The target was the [ribosomal protein bS18]-alanine N-acetyltransferase of Shewanella, with this sequence: MPMTLTLKTLSKEDAPKLHELESACHSFPMSLSNLETCFGRFYHVIGLFDDEEMLGFSILHQLFEDATLMDICVRPDAQGQGLGKRLTEALIELAATQGAERMMLEVRASNERAIALYRQMGFEQVGMRANYYQLEQGKEDAILMERLF

The starting binder was a nanobody of 125 residues: QVQLVESGGGSVQAGGSLRLSCAASGNTSSILRMGWFRQGPGKEREGVASILTKVGLLYYTDSVKGRFTISQDNAKNTIYLQMNSLKPEDTAMYFCAGITKKRGTWEDPSSYDYWGRGTQVTVSS

Predicted structure:
Amino acid sequence: MPMTLTLKTLSKEDAPKLHELESACHSFPMSLSNLETCFGRFYHVIGLFDDEEMLGFSILHQLFEDATLMDICVRPDAQGQGLGKRLTEALIELAATQGAERMMLEVRASNERAIALYRQMGFEQVGMRANYYQLEQGKEDAILMERLF
Amino acid sequence: QVQLVESGGGSVQAGGSLRLSCAASGNTSSILRMGWFRQGPGKEREGVASILTKVGLLYYTDSVKGRFTISQDNAKNTIYLQMNSLKPEDTAMYFCAGITKKRGTWEDPSSYDYWGRGTQVTVSS
């Protein structure tokens, strides 16, 4: 059966499901309470569904012309099917309609696949935070990327 | 110049269904968002549902979530509103609207550049 993919906005009642996916996606996931703050003013939380099943989400924070991709997660068993691209495109388009002039993100330096995707989508590296992300042993750098509208 | 034409309105009993259509013509490639608004007698126009047409991101007002579905057929430059489980309080003139350049939230009527003439939906108890 072909997937029927739907993108839609989420509400605070969805936070437990988001935390479940967040924990499956990231070694050092955002806490449930931090995820709940992402349903506040200036935040937009987008879910990607196959019918009623959530396959991933992304979170935008935007204050006037300044947009930030706060988080993105595709359920591990659904990765490799372009869903991360779909979720990122949704944030870019939403931000554009809301008057964004720039979108920022931070990504682990080792995440070559995500960095390549972001470059394809118009992001360029603009900086680095040394030893920003935790690892099991030590830390790794964060790459700061920016897309201009 | 964009023109929007709604169709599909009518009268139904509570619990029934209707499907509205909005065909866009003219410079349709410039449309960023299309949506449905409604206005009951003596009330302000309120947002019902919208779609970011390029990516298919869907929005709904709380009172219709789970009952109404917005969709699009880009080949026909048309959006639809499938309205199920209709209630008397859904009675209103329904308007199609589109944004090409404005900023704002999806539910703010002042953010929309183009409007159709509306189609009446009447739900009797």

The site comprised a target strand running from Thr6 to Thr9, the nearby Ile46, and a helix bearing Glu89, Glu93, Leu94 and Thr97. In the binder's CDR2, Leu57, Leu58 and Tyr59 lay along the strand, and Leu58 formed a backbone hydrogen bond with the target's Leu7. Leu52, Lys54 and Val55 of the same loop faced the helix, as did Leu32 of CDR1. Residues are numbered sequentially along each chain, not by an antibody scheme.

All structures and binding effects described here were predicted by computation, and none was measured in the laboratory. Each mutant was made from, and compared with, the best design up to that point, termed the reference.

## Mutant 1: arginine at 59

The first replacement, tyrosine 59 to arginine, was predicted to worsen binding. The binder's Tyr59 had rested against Thr9 on the target strand, whereas the mutant could not be placed on the target with confidence. A flexible, charged chain may have been a poor substitute for the ring beside this small, neutral residue.

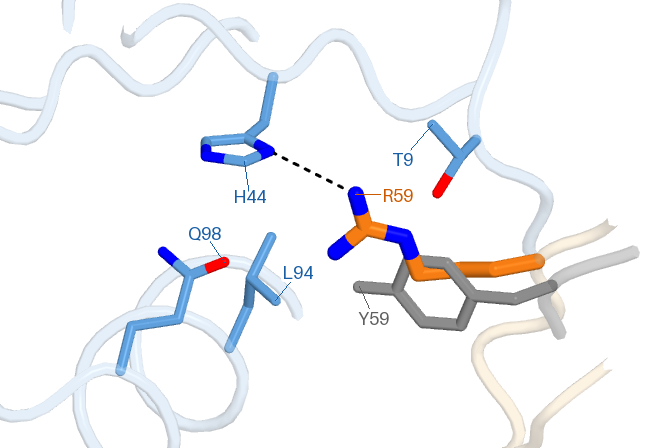
Tyrosine 59 to arginine near the target's Thr9, His44, Leu94 and Gln98, with the old side chain in gray, the new one in orange and target residues in blue. Dashes in these pictures mark polar contacts in a single prediction; the text goes by what most predictions agree on, which may be fewer bonds.

## Mutant 2: arginine at 54 and phenylalanine at 57

The mutant combining lysine 54 to arginine with leucine 57 to phenylalanine looked like a large step backward in the predictions. Lys54 had lain against the target's Glu93, and Leu57 against Leu7, Lys8, Ile46 and Leu94. No reliable binding arrangement emerged. A rigid ring might have crowded that largely hydrophobic patch, but the two replacements could not be separated.

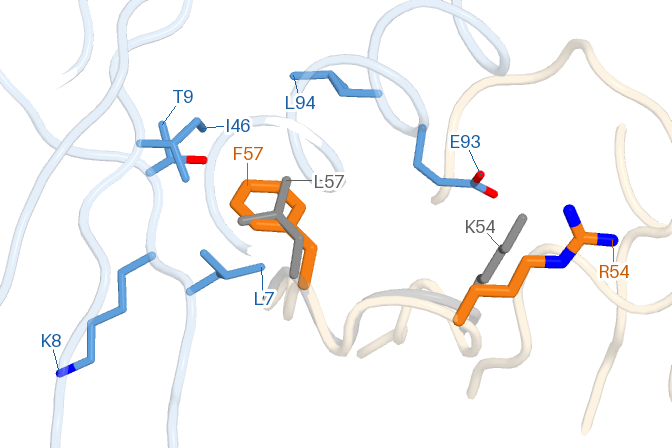
Lysine 54 to arginine and leucine 57 to phenylalanine, with the target's Leu7, Lys8, Thr9, Ile46, Glu93 and Leu94.

## Mutant 3: lysine at 103

Applied to the reference, arginine 103 to lysine was roughly neutral for predicted binding. In CDR3, Arg103 had only grazed the target's Thr97, Gln98 and Gly99, and lysine grazed Thr97 alone. Exchanging one positive side chain for another at so loose a contact apparently mattered little, and arginine was retained.

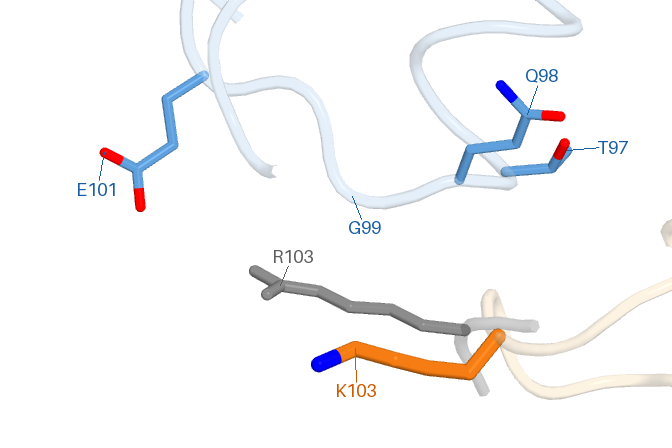
Arginine 103 to lysine, with the target's Thr97, Gln98, Gly99 and Glu101.

## Mutant 4: alanine at 104

The glycine 104 to alanine mutant was predicted to bind much more strongly, and it became the reference. The CDR3 residue itself remained marginal, brushing the target's Thr97 where glycine had brushed Thr97 and Gln98. Elsewhere, the binder's Leu57 gained contact with Thr9, Leu58 with Lys8 and Lys102 with Thr97, while Val55 left Glu89. Alanine restricts the backbone more than glycine does, so it may have steadied the loop and altered how the binder was seated.

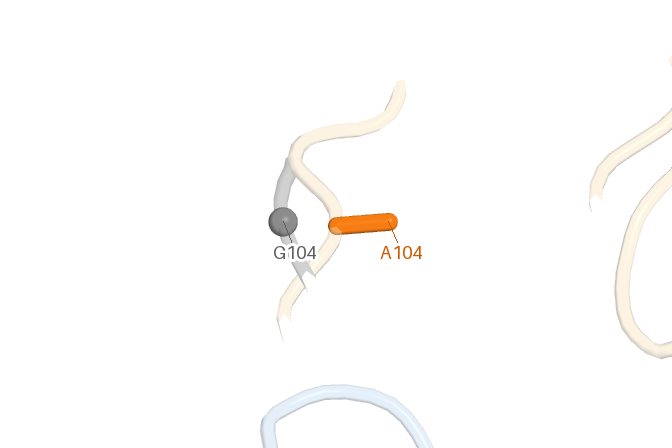
Glycine 104 to alanine, with no target residue near enough to be drawn.

## Mutant 5: methionine at 33

The next replacement, arginine 33 to methionine, improved predicted binding and was carried forward. Arg33, in CDR1, had scarcely reached the target's Leu94, whereas methionine packed against Thr97. The binder's Ala104 also gained a backbone hydrogen bond to Thr97, and Lys102 lost its packing there. An uncharged side chain plausibly suited this part of the helix, where it could meet the threonine methyl group without burying a charge.

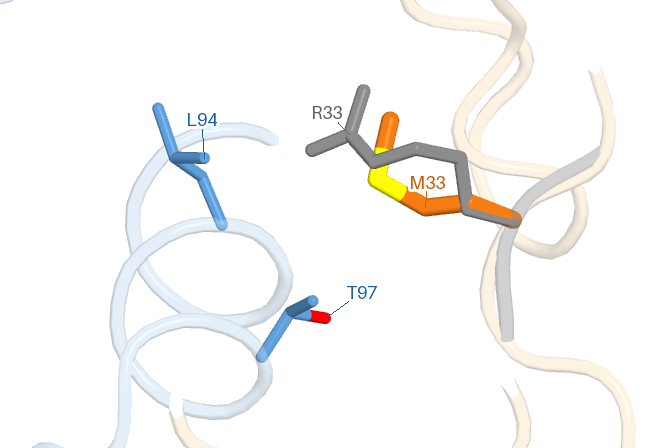
Arginine 33 to methionine, with the target's Leu94 and Thr97.

## Mutant 6: leucine at 56

In the calculations, the glycine 56 to leucine mutant looked much like the reference and was not kept. Both residues made only glancing contact with the target's Leu7. The added side chain seemingly found no surface to cover, although it lay within CDR2.

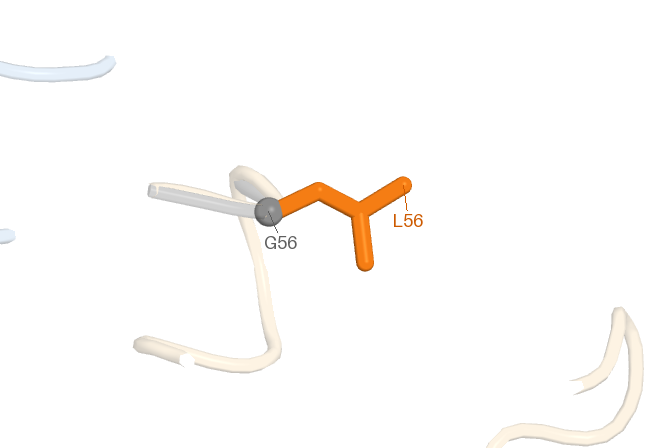
Glycine 56 to leucine, with no target residue within drawing range.

## Mutant 7: phenylalanine at 52 and tyrosine at 58

Applied together, leucine 52 to phenylalanine and leucine 58 to tyrosine strongly disfavored binding in the model. In the reference, Leu52 packed against the target's Glu93, Leu94 and Thr97. Leu58 covered Thr6 and Lys8, and its backbone was hydrogen-bonded to Leu7 and Thr9. The mutant's position on the target was left uncertain. Either ring may have been too bulky for a closely fitted surface.

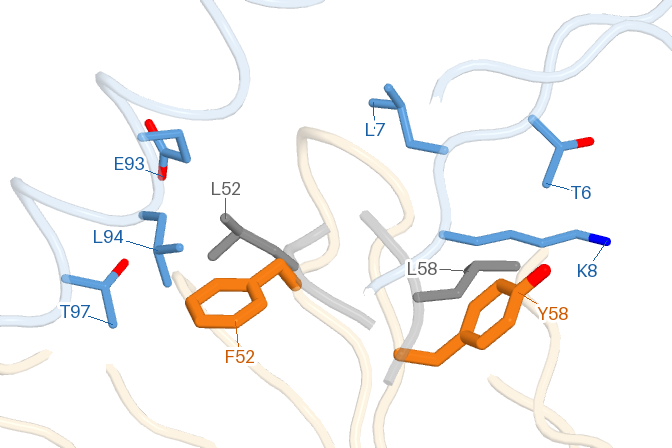
Leucine 52 to phenylalanine and leucine 58 to tyrosine, with the target's Thr6, Leu7, Lys8, Glu93, Leu94 and Thr97.

## Mutant 8: aspartate at 58

The leucine 58 to aspartate mutant was expected to bind less strongly. The packing and backbone hydrogen bonds of Leu58 gave way to faint contact with the target's Leu7 and Thr9. The binder's Leu32 also left Thr97 and Tyr59 left Thr9, although Val55 reached Leu7. Aspartate formed no salt bridge with the target's Lys8, which suggested that the nonpolar stem of that lysine was the more useful partner.

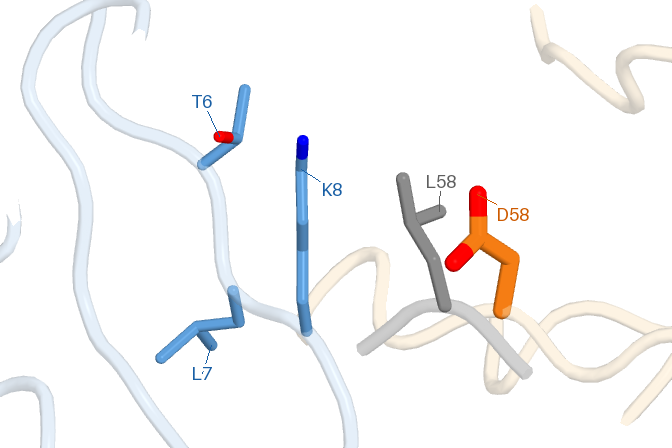
Leucine 58 to aspartate, with the target's Thr6, Leu7 and Lys8.

## Mutant 9: isoleucine at 52

The replacement of leucine 52 to isoleucine was computed to worsen binding. Isoleucine kept the target's Leu94 but lost Glu93 and Thr97, and the binder's Leu58 lost its backbone bond to Thr9. A new salt bridge from Lys54 to Glu93 did not compensate, nor did new packing of Leu57 on Leu94 and Lys102 on Gly99. Branching closer to the backbone may have fitted the helix less well.

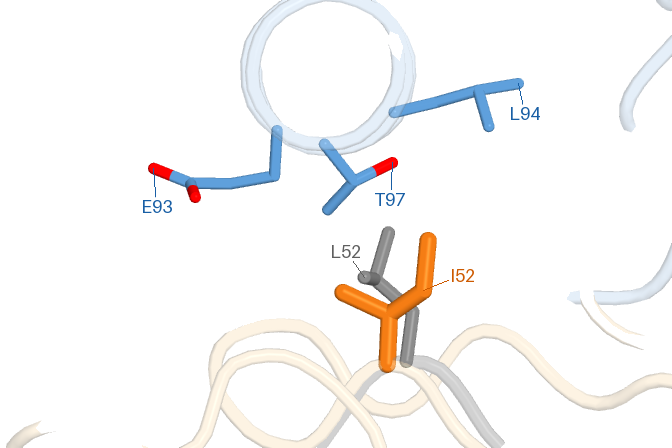
Leucine 52 to isoleucine, with the target's Glu93, Leu94 and Thr97.

## Mutant 10: lysine at 103

Made on the current reference, the arginine 103 to lysine mutant looked like an improvement in predicted binding and was adopted. Residue 103 now formed a backbone hydrogen bond to the target's Thr97 with either side chain, so the contacts did not explain the gain. The same replacement had been neutral before Ala104 and Met33 were introduced, and its value may have depended on CDR3 lying closer to the helix.

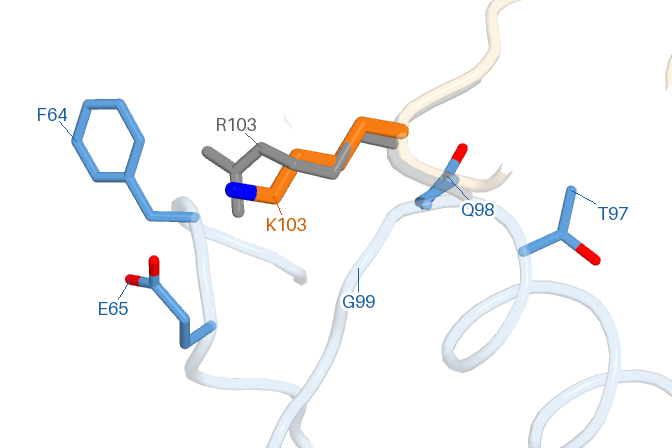
Arginine 103 to lysine, with the target's Phe64, Glu65, Thr97, Gln98 and Gly99.

## Mutant 11: valine at 58

Applied to this reference, leucine 58 to valine disfavored predicted binding. Valine kept the backbone bond to the target's Leu7 and the packing on Lys8, but lost the bond to Thr9 and the contact with Thr6. The binder's Leu57 also left Thr9, while Val55 regained Glu89. Although hydrophobic and well suited to strands, valine was probably too short to span the surface that leucine had covered.

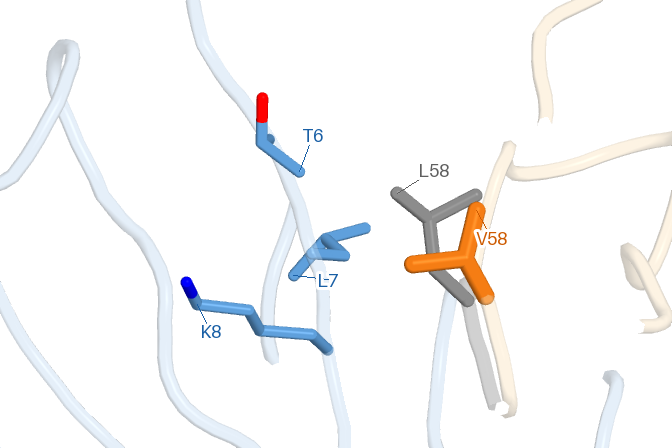
Leucine 58 to valine, with the target's Thr6, Leu7 and Lys8.

## Mutant 12: leucine at 54

According to the model, the lysine 54 to leucine mutant bound far less strongly. Both side chains packed against the target's Glu93, so packing alone did not account for the difference. The likeliest reason was the removal of a positive charge beside an acidic residue, an attraction that can operate without a direct salt bridge.

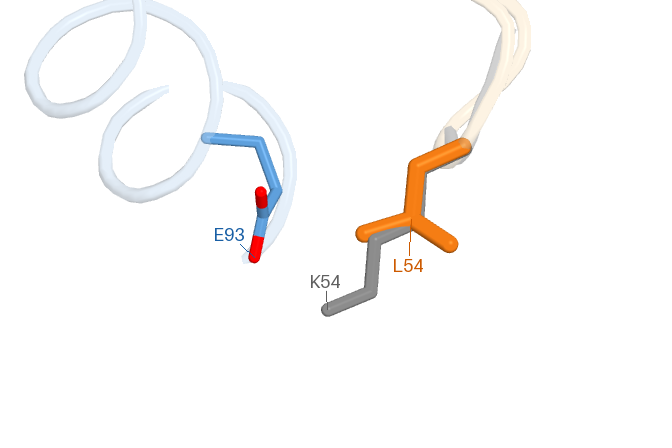
Lysine 54 to leucine, with the target's Glu93.

## Mutant 13: arginine at 56

A further replacement, glycine 56 to arginine, left predicted binding essentially unchanged, and the reference stood. Like glycine and leucine before it, arginine only skimmed the target's Leu7. Tolerance of both a hydrophobic and a charged residue suggested that the side chain faced mostly toward solvent.

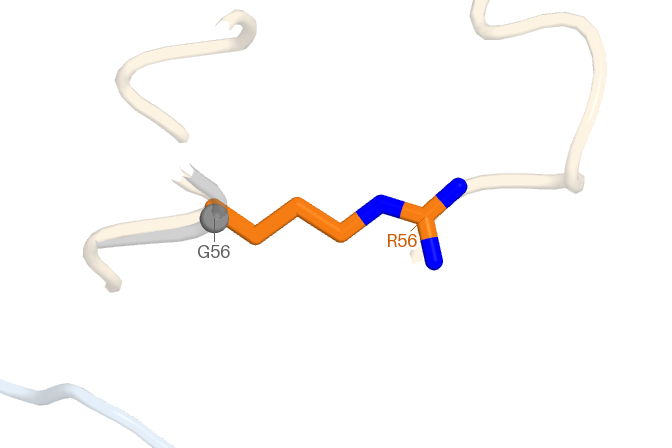
Glycine 56 to arginine, with no target residue close enough to appear.

## Mutant 14: histidine at 59 and phenylalanine at 102

The mutant carrying tyrosine 59 to histidine and lysine 102 to phenylalanine looked like a large computed setback. Histidine kept the packing on the target's Thr9 and added a hydrogen bond to it. Phe102 packed against Ala96, where lysine had only brushed Ala96 and Thr97, and the binder's Leu57 shifted from Thr9 to Leu94. These seemingly favorable contacts did not explain the loss, which could not be assigned to either replacement.

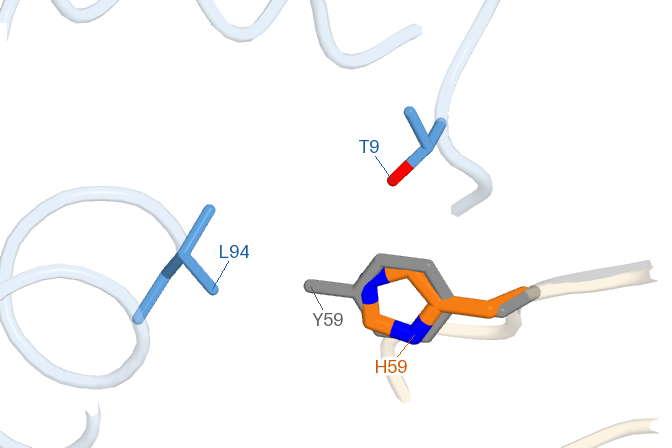
Tyrosine 59 to histidine, with the target's Thr9 and Leu94.

## Mutant 15: threonine at 57

Applied to the reference, leucine 57 to threonine heavily disfavored binding in the prediction. Leu57 had nestled among the target's Leu7, Lys8, Thr9 and Ile46, and without it no dependable model of the complex was obtained. The shorter, more polar threonine presumably left this hydrophobic patch poorly filled.

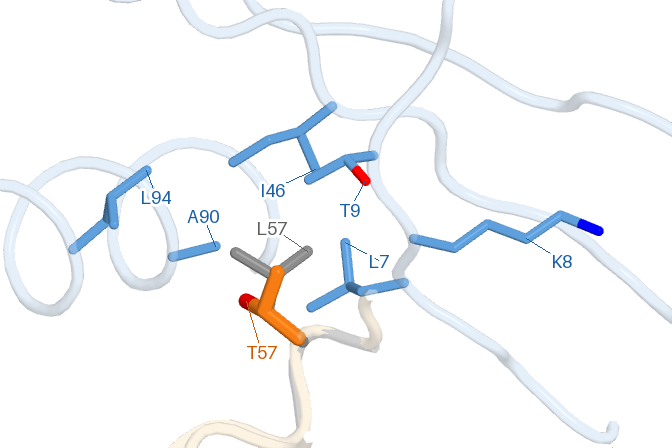
Leucine 57 to threonine, laid onto the earlier design's pose, with the target's Leu7, Lys8, Thr9, Ile46, Ala90 and Leu94.

## Mutant 16: arginine at 56 and asparagine at 59

The mutant with glycine 56 to arginine and tyrosine 59 to asparagine was predicted to bind more strongly and became the reference. Arg56 remained peripheral to the target's Leu7, while Asn59 replaced tyrosine's packing on Thr9 with a hydrogen bond. The binder's framework residue Lys65 gained a hydrogen bond to Ser11, and Leu57 moved from Thr9 to Leu94.

Because Arg56 alone had been neutral on the same reference, the gain pointed to Asn59, though cooperation was possible. A compact amide may have suited the threonine hydroxyl and let the framework approach. Histidine had also bonded to Thr9 in a much poorer double mutant, so such a bond did not guarantee a gain.

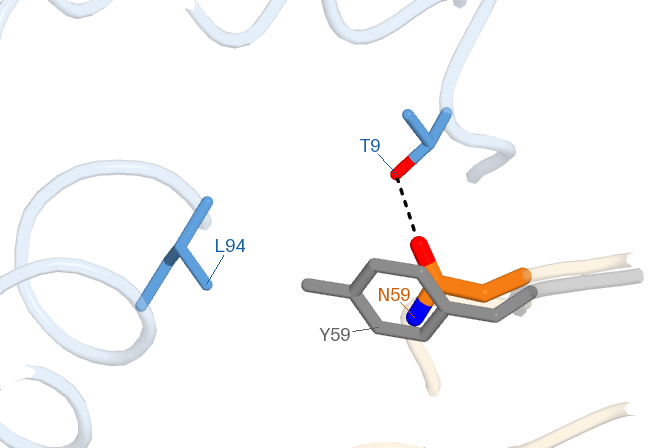
Tyrosine 59 to asparagine, with the target's Thr9 and Leu94.

## Mutant 17: isoleucine at 52

Considered on the new reference, leucine 52 to isoleucine again worsened predicted binding. This time isoleucine retained the contacts with the target's Glu93, Leu94 and Thr97. Lost contacts therefore could not be the whole explanation, and the repeated result suggested a finer preference for the shape of leucine.

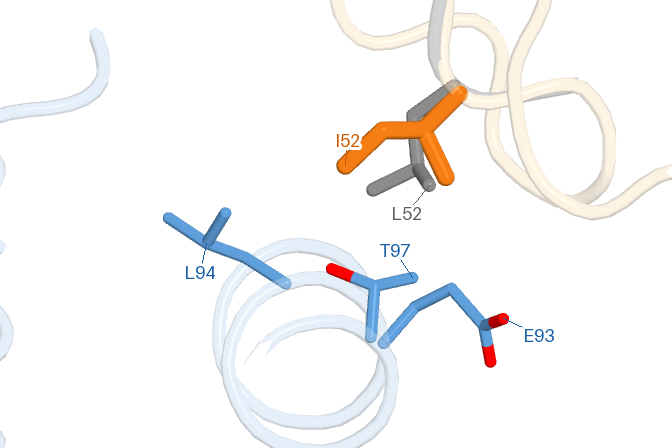
Leucine 52 to isoleucine, beside the target's Glu93, Leu94 and Thr97.

## Mutant 18: aspartate at 58

On this background, the leucine 58 to aspartate mutant looked like a large step backward in modelled binding. The backbone bonds to the target's Leu7 and Thr9 survived, and the binder's Lys103 gained a salt bridge to Glu65, but the packing on Thr6 and Lys8 disappeared. Together with the earlier aspartate and valine mutants, this implied that backbone pairing needed the support of a sufficiently long nonpolar side chain.

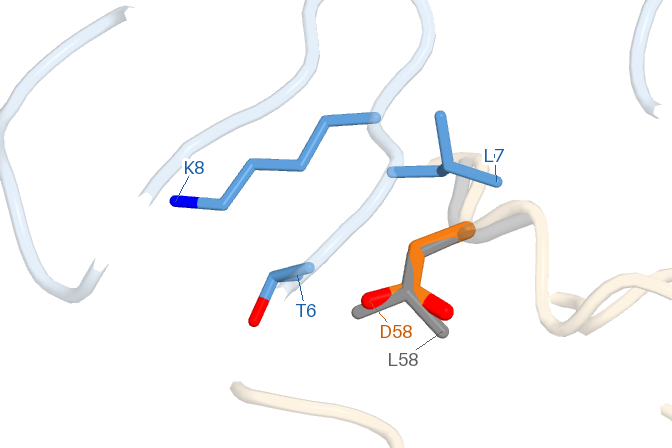
Leucine 58 to aspartate, beside the target's Thr6, Leu7 and Lys8.

## What the predictions favored at this site

The best design overall was mutant 16, with this sequence: QVQLVESGGGSVQAGGSLRLSCAASGNTSSILMMGWFRQGPGKEREGVASILTKVRLLNYTDSVKGRFTISQDNAKNTIYLQMNSLKPEDTAMYFCAGITKKKATWEDPSSYDYWGRGTQVTVSS

It carried Met33, Arg56, Asn59, Lys103 and Ala104. Its predicted binding was far better than that of the starting nanobody, and its interface was modelled with confidence.

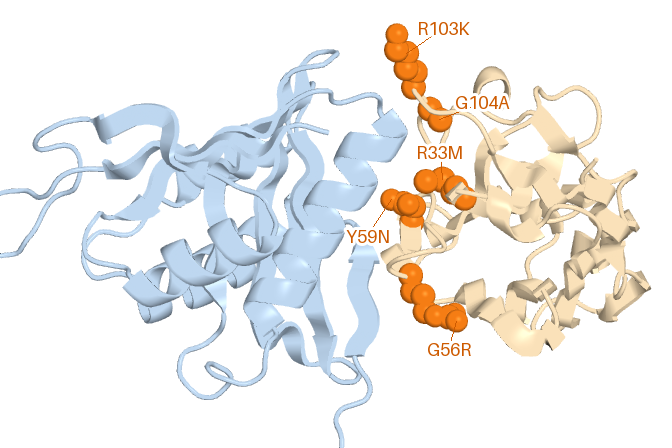
The final complex, with the target in pale blue, the binder in pale orange and side chains that differ from the start as orange spheres.

CDR2 carried most of the interface. Along the target strand, the predictions favored leucine at binder position 57 to fill the patch around Leu7 and Ile46, and leucine at 58 to cover Thr6 and Lys8 while pairing with the backbone of Leu7 and Thr9. A small polar asparagine at 59 suited Thr9, with the binder's Lys65 reaching Ser11. Position 56 was tolerant.

Against the helix, the predictions favored leucine at 52 on Glu93, Leu94 and Thr97, and a positively charged lysine at 54 beside Glu93, with Val55 resting on Ala90 and Glu93. Lysine at 103 and alanine at 104 were preferred in CDR3, where both formed backbone bonds to Thr97. Methionine was preferred to arginine at 33, although it was not among the final design's main contacts. The binder's Asp62 remained near the target's Glu13, a potential repulsion that was never tested.

The predictions argued against shorter or polar residues at 57 and 58, isoleucine at 52, leucine at 54 and arginine at 59. Aromatic replacements at 52, 57, 58 and 102 also warranted caution, although each was tried only alongside another change.